The surface this binder covered was a patchwork of short helical stretches and loops, including both ends of the target chain, with greasy and aromatic side chains set among a few charged ones. It belonged to an enhanced intracellular survival protein domain-containing protein from Cyanophyceae, possibly just one domain of it.

Here is the target: MSVEKALSARGYPSGIESELHLEVHDDLLEANRGKFILSVANGRGEVTRGGRGEMKLDVRGLAPLYTNLFTPQQLQQSGYLQATEIAIATATALFANSSPWMPDFF

And here is the starting binder, a nanobody numbered sequentially along its chain: QVQLQESGGGLVQAGGSLRLSCAASGNNFDVLIMGWYRQAPGKERELVAGIKKPGNTKYADSVKGRFTISRDNAKNTVYLQMNSLKPEDTAVYYCAVLVLNFENPIELETYWGQGTQVTVSS

Every structure and verdict here came from prediction, with no laboratory measurement behind it. Each candidate was built on the best design so far, which I'll call the baseline, and compared with it.

## Candidate 1: K52F and F102V

With K52F and F102V, the nanobody scored far below the baseline. Its Lys52, in CDR2, had rested against target Phe106, and its Phe102, in CDR3, against target Arg60. The model could no longer place the binder reliably, so we had no new contacts to read and could not tell which swap mattered.

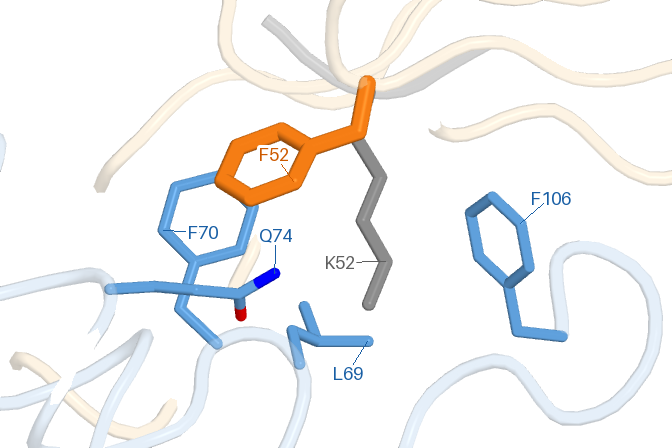
K52F near target Leu69, Phe70 and Phe106, laid onto the baseline pose, with the old side chain gray, the new one orange and target residues blue. Here and below, any dashes link polar atoms that lie close in one sampled model; the text counts only contacts that most of the models share.

## Candidate 2: D30G and I106E

D30G with I106E was far less likely to bind, by the model, and its placement was uncertain. Binder Asp30, in CDR1, had only grazed target Tyr80. Binder Ile106, in CDR3, had nestled against target Met1 and Asn32, its backbone hydrogen-bonded to target Tyr66. Putting a charge in that sheltered spot seemed the likelier problem.

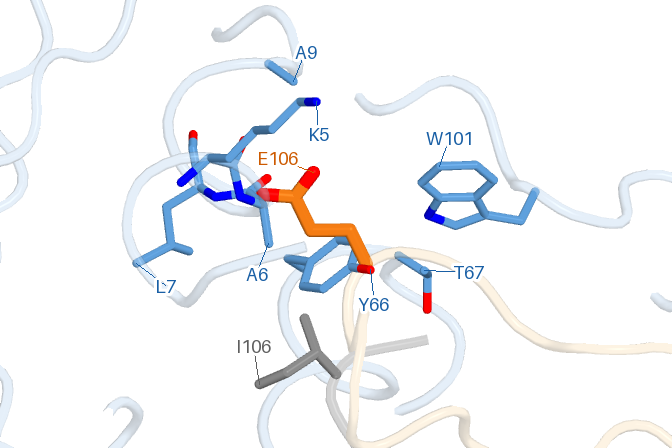
I106E laid onto the baseline pose, with target residues including Ala6, Tyr66 and Thr67.

## Candidate 3: K52Y and E107F

Next came K52Y and E107F, which scored far below the baseline. Aromatic rings replaced two flexible, charged side chains: binder Lys52 beside target Phe106, and Glu107, in CDR3, beside target Met1. No dependable complex emerged, perhaps because one or both sites could not accommodate a ring.

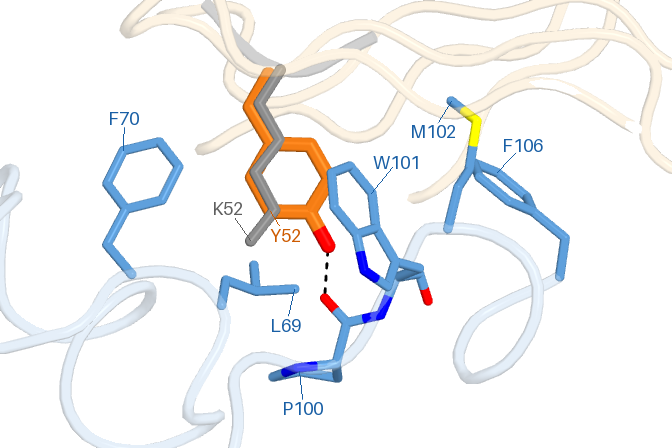
K52Y with target residues including Leu69, Phe70 and Phe106.

## Candidate 4: F102Y

The single swap F102Y scored above the baseline and was carried forward. Tyrosine lay against target Arg60, just as phenylalanine had. Elsewhere, binder Thr110 reached target Phe105, while binder Leu32 and Pro54 left target Phe70. Aromatic rings pair well with arginine, and the hydroxyl may have suited this polar neighborhood, though no new hydrogen bond appeared.

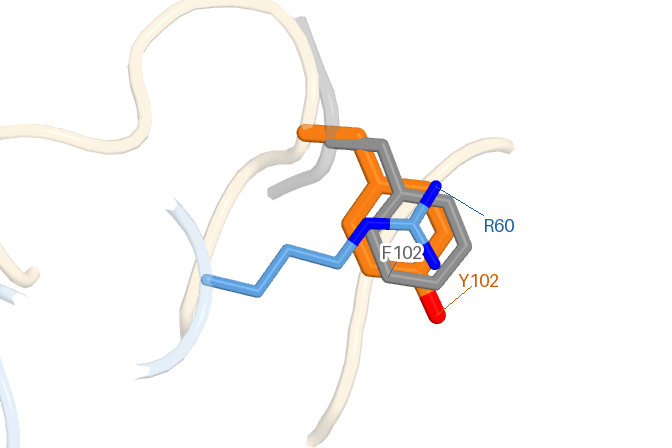
F102Y beside target Arg60.

## Candidate 5: I33L and L108G

I33L and L108G made binding far less likely, by the model, and left the arrangement unresolved. Binder Ile33, in CDR1, had touched target Leu69, Phe105 and Phe106, and Leu108, in CDR3, had covered target Ala63. Moving a branch point may have spoiled the first fit; glycine removed the second side chain altogether.

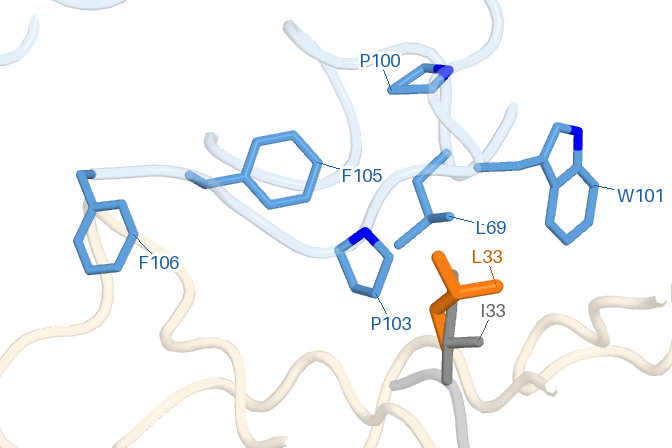
I33L among target residues including Leu69, Phe105 and Phe106.

## Candidate 6: L98Y and E107Q

The pair L98Y and E107Q scored far below the baseline. In CDR3, Leu98 had leaned on target Phe105, and Glu107 on target Met1. With no trustworthy structure, I could only suspect that tyrosine was too bulky, or that the glutamate's charge had been useful.

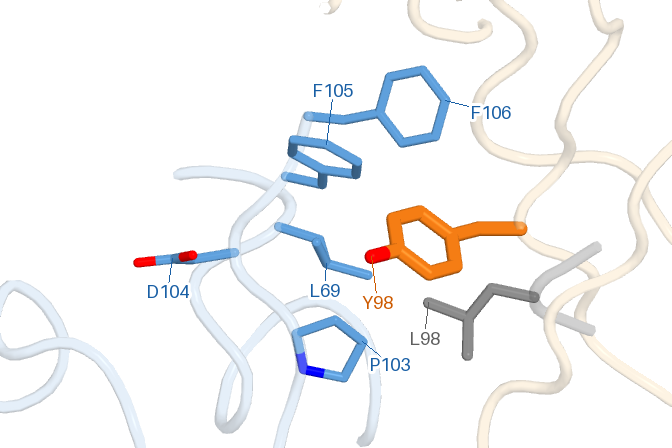
L98Y with target residues including Leu69, Phe105 and Phe106.

## Candidate 7: Y102E and I106F

Y102E with I106F was less likely to bind, by the model. Yet binder Glu102 formed a salt bridge with target Arg60, and binder Phe106 kept the isoleucine's contacts while adding target Ser2, Ala6 and Leu62. Across the interface, binder Leu32 and Ile33 left target Leu69 and met Phe70. The larger ring may have nudged the nanobody out of its seat, or the salt bridge may have been a poor trade for tyrosine.

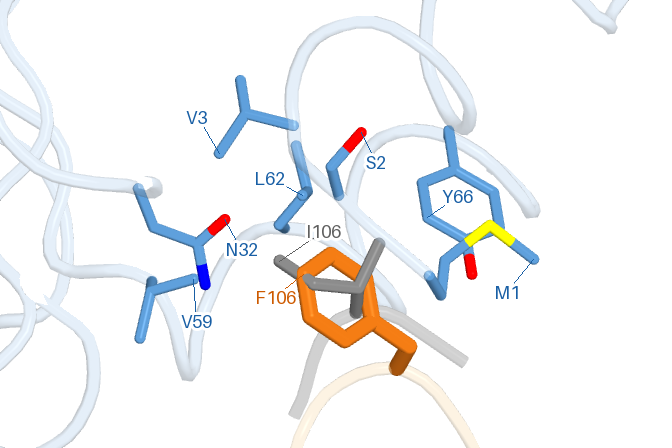
I106F with target residues including Met1, Ser2, Asn32, Leu62 and Tyr66.

## Candidate 8: K52L and P105A

Combining K52L and P105A gave a score far below the baseline, with no settled binding position. In the baseline, binder Lys52 hydrogen-bonded to the backbone of target Leu69 and lay along Leu69 and Phe106; a leucine side chain cannot donate that bond. Binder Pro105 had touched target Val59, and its ring may also have braced CDR3.

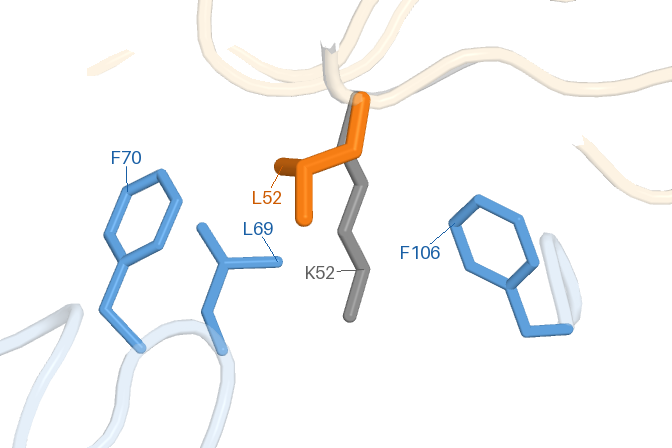
K52L laid onto the baseline pose, beside target Leu69, Phe70 and Phe106.

## Candidate 9: D30R and L98V

D30R and L98V together scored below the baseline. Binder Arg30 only brushed target Tyr80, as aspartate had, and binder Val98 still met target Phe105. But binder Leu100 lost target Pro64, and binder Thr110 lost Phe105. The shorter valine may have loosened the packing, although the charge reversal could also have contributed.

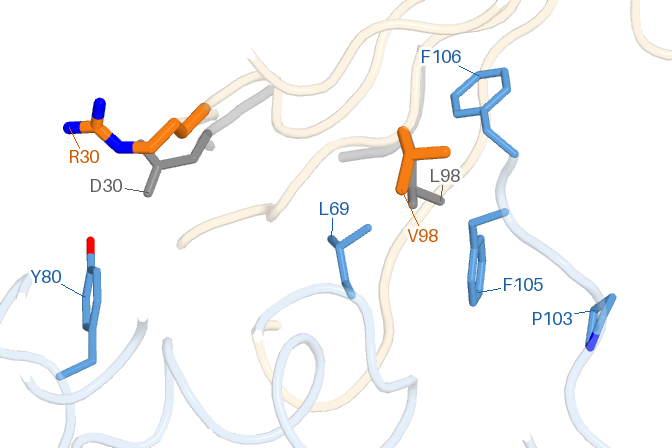
L98V and D30R with target residues including Leu69, Tyr80 and Phe105.

## Candidate 10: I106F and E107D

By the model, I106F with E107D was less likely to bind. Binder Phe106 again spread out, adding target Ser2, Val3, Ala6 and Leu62, while the shortened Asp107 lost its hold on target Met1. Binder Leu32 again left target Leu69, now for Phe70 and Tyr80. Twice, then, a ring at 106 had brought extra contacts in a poorer design, though never as the only swap.

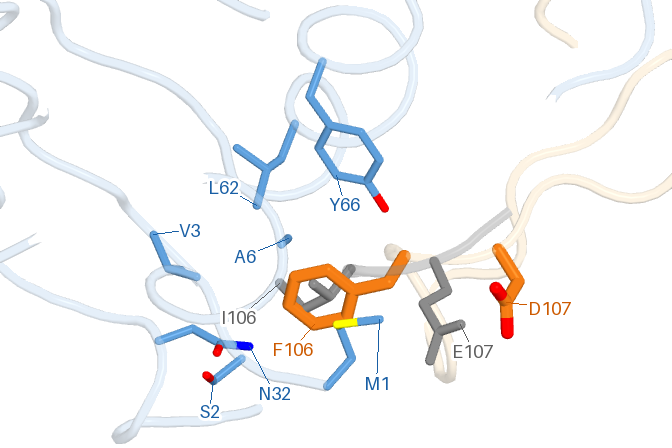
I106F and E107D with target residues including Met1, Val3, Asn32 and Leu62.

## Candidate 11: A96R and I106P

A96R plus I106P landed far below the baseline, and the model found no convincing complex. Binder Ala96, at the base of CDR3, had sat against target Phe105, where arginine probably lacked room. Proline at 106 has no backbone NH and restricts the loop, which may have disrupted the bond to target Tyr66.

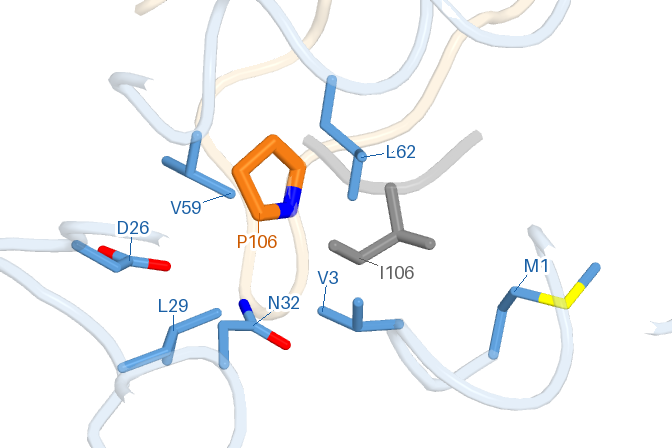
I106P laid onto the baseline pose, with target residues including Met1, Val3 and Asn32.

## Candidate 12: I33P and L108I

With I33P and L108I, binding became far less likely, by the model, and the docking was unreliable. Proline could have distorted the binder strand facing target Leu69, Phe105 and Phe106. Isoleucine at 108 kept the greasy character beside target Ala63 but changed its shape, so I could not clear that swap either.

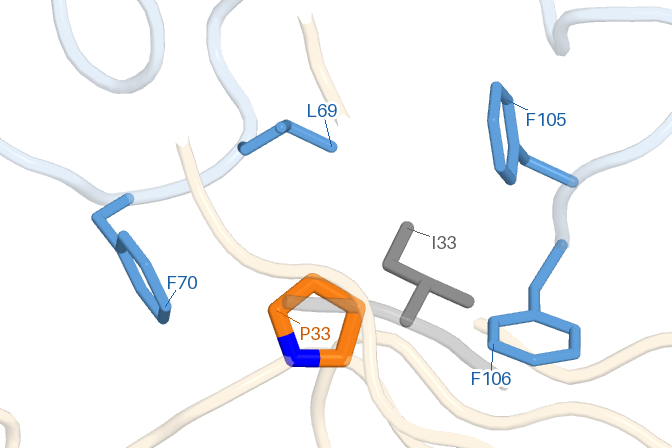
I33P facing target Leu69, Phe70, Phe105 and Phe106.

## Candidate 13: L32F and I106L

L32F and I106L scored above the baseline, and both were kept. In CDR1, Leu32 had touched only target Leu69; phenylalanine reached Pro64, Phe70 and Tyr80 too. Binder Leu106 retained target Met1, Asn32 and the backbone bond to Tyr66, adding Ser2 and Val3.

Binder Tyr37 also gained target Met102 and Pro103, and binder Lys52 bonded to target Ser99, while binder Ile33, Leu100 and Thr110 each gave up a contact. Fuller hydrophobic packing was a plausible explanation, with the credit belonging to the pair.

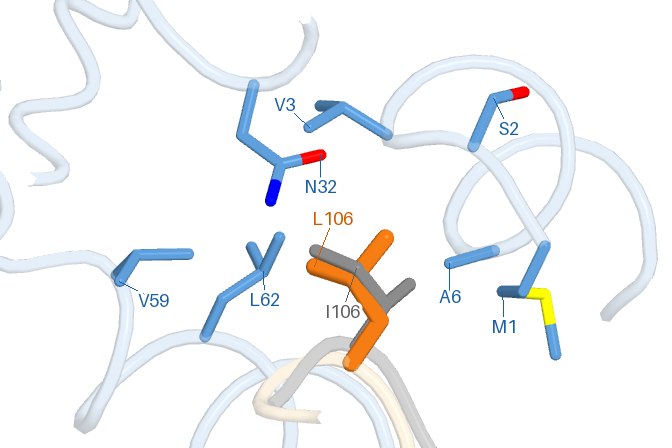
I106L with target residues including Met1, Ser2, Val3 and Asn32.

## Candidate 14: I33V and N56G

I33V with N56G was more likely to bind, by the model, and became the baseline. Binder Ile33 had by now been touching target Leu69, Trp101 and Met102; valine met Leu69 and Phe105. In CDR2, Asn56 had pressed on target Trp101, whereas glycine merely skimmed target Phe106. Binder Pro54 regained target Phe70, and binder contacts with target Pro100 and Met102 were lost.

Smaller side chains may have let the target's tail settle differently. Valine also preserved isoleucine's branching next to the backbone, which leucine and proline lacked.

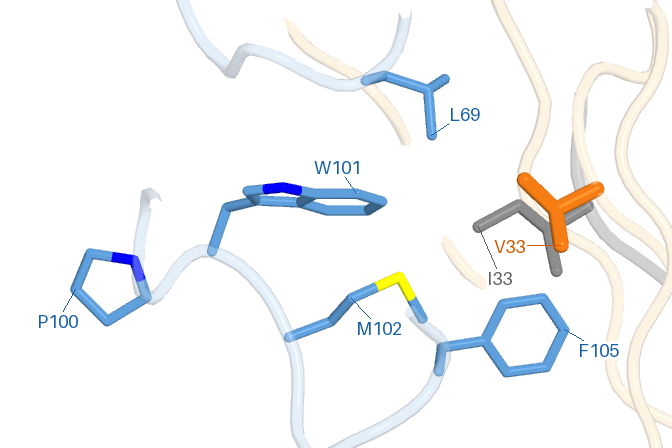
I33V with target residues including Leu69, Trp101, Met102 and Phe105.

## Candidate 15: K58E and L98F

The swaps K58E and L98F scored far below the baseline. Binder Phe98 kept target Met102 and Phe105 but lost Leu69, which binder Leu108 picked up. In CDR2, Glu58 touched target Phe106 as lysine had. Such modest changes hardly explained the drop. The ring may have fitted poorly, or glutamate may have been repelled by the carboxylate ending the target chain.

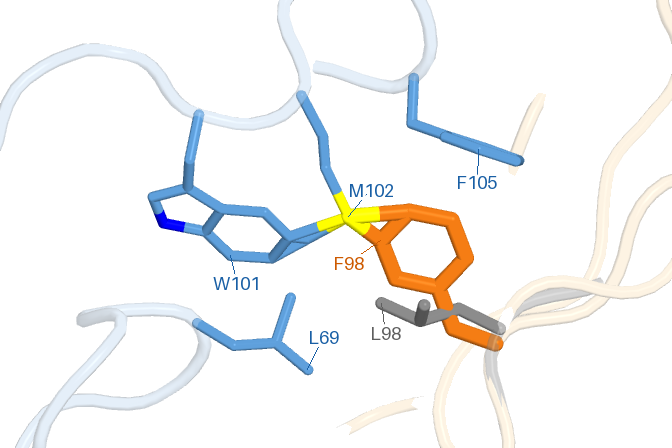
L98F with target Leu69, Trp101, Met102 and Phe105.

## Candidate 16: F32D and L98Y

F32D and L98Y left the design far less likely to bind, by the model, with no credible placement. Aspartate put a charge where binder Phe32 had nestled among target Pro64, Leu69, Phe70 and Tyr80. Tyrosine again replaced binder Leu98, which had bridged target Leu69, Met102 and Phe105. Either could have undermined this hydrophobic patch.

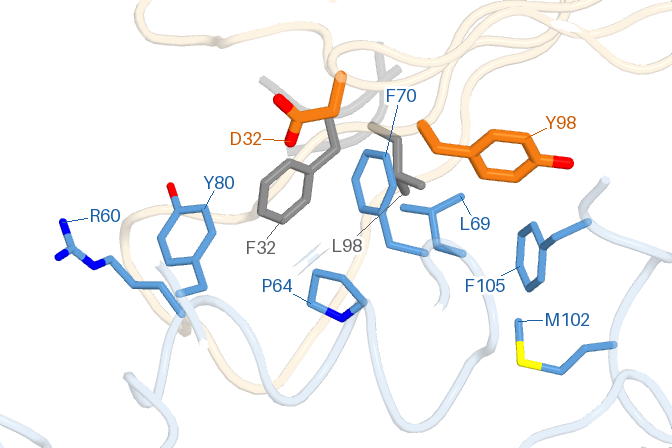
F32D and L98Y with target residues including Pro64, Leu69, Phe70, Tyr80 and Phe105.

## Candidate 17: K53Q and T110N

K53Q with T110N scored about level with the baseline, which stayed in place. In CDR2, Gln53 grazed target Phe70, much as lysine had. In CDR3, Asn110 made firmer contact with target Met102 than threonine, and binder Pro54 reached target Gln74. Both swaps probably lay too near the rim to matter much.

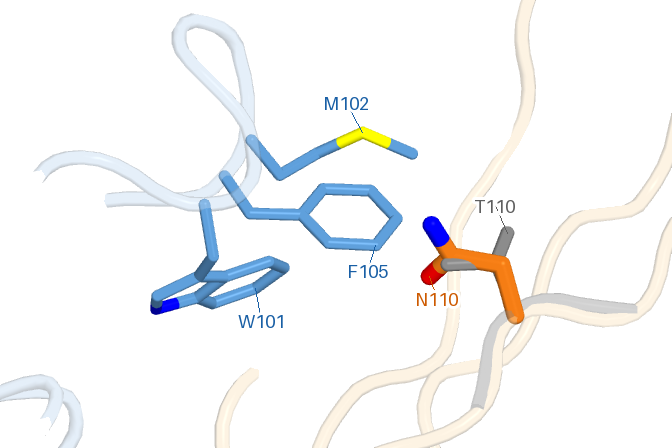
T110N beside target Trp101, Met102 and Phe105.

## What the predictions favored

The best design was candidate 14, carrying L32F, I33V, N56G, F102Y and I106L. It scored far above the starting nanobody, and its interface was confidently predicted.

Its sequence was: QVQLQESGGGLVQAGGSLRLSCAASGNNFDVFVMGWYRQAPGKERELVAGIKKPGGTKYADSVKGRFTISRDNAKNTVYLQMNSLKPEDTAVYYCAVLVLNYENPLELETYWGQGTQVTVSS

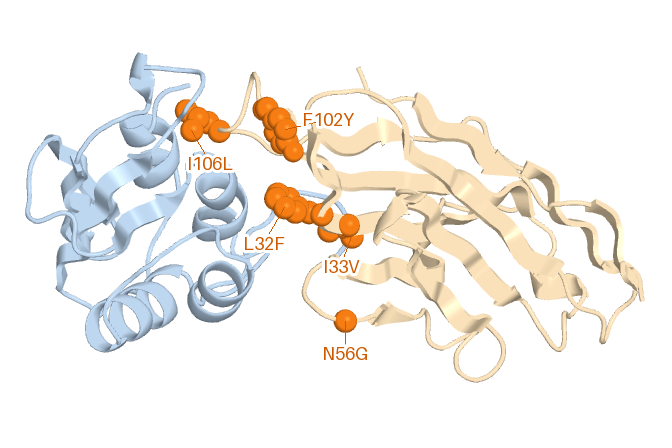
The whole final complex, with the target pale blue, the binder pale orange and side chains that differ from the start as orange spheres.

So what did this target want? Around its Leu69, Phe70 and Phe105, the predictions favored closely fitted hydrophobic groups on the binder: an aromatic ring at 32, a small branched valine at 33, alanine at 96 and leucine at 98, with glycine at 56 nearby. Hydrogen bonds framed that patch, from binder Asp30 to target Tyr80, and from binder Lys52 and framework Tyr37 to the backbones of target Leu69 and Asp104, respectively.

Along CDR3, they favored tyrosine at 102 against target Arg60, the only swap tested alone, and leucine at 106 against the target's first residues, with its backbone bonded to Tyr66. Binder Leu100, Pro105, Glu107 and Leu108 completed that surface.

The model argued against rings at binder positions 98 and 106, charges at 32, 96 and 106, proline at 33 or 106, and replacing Lys52, Lys58, Glu107 or Leu108, though all those warnings came from paired swaps. Fit appeared to matter more than simply adding contacts.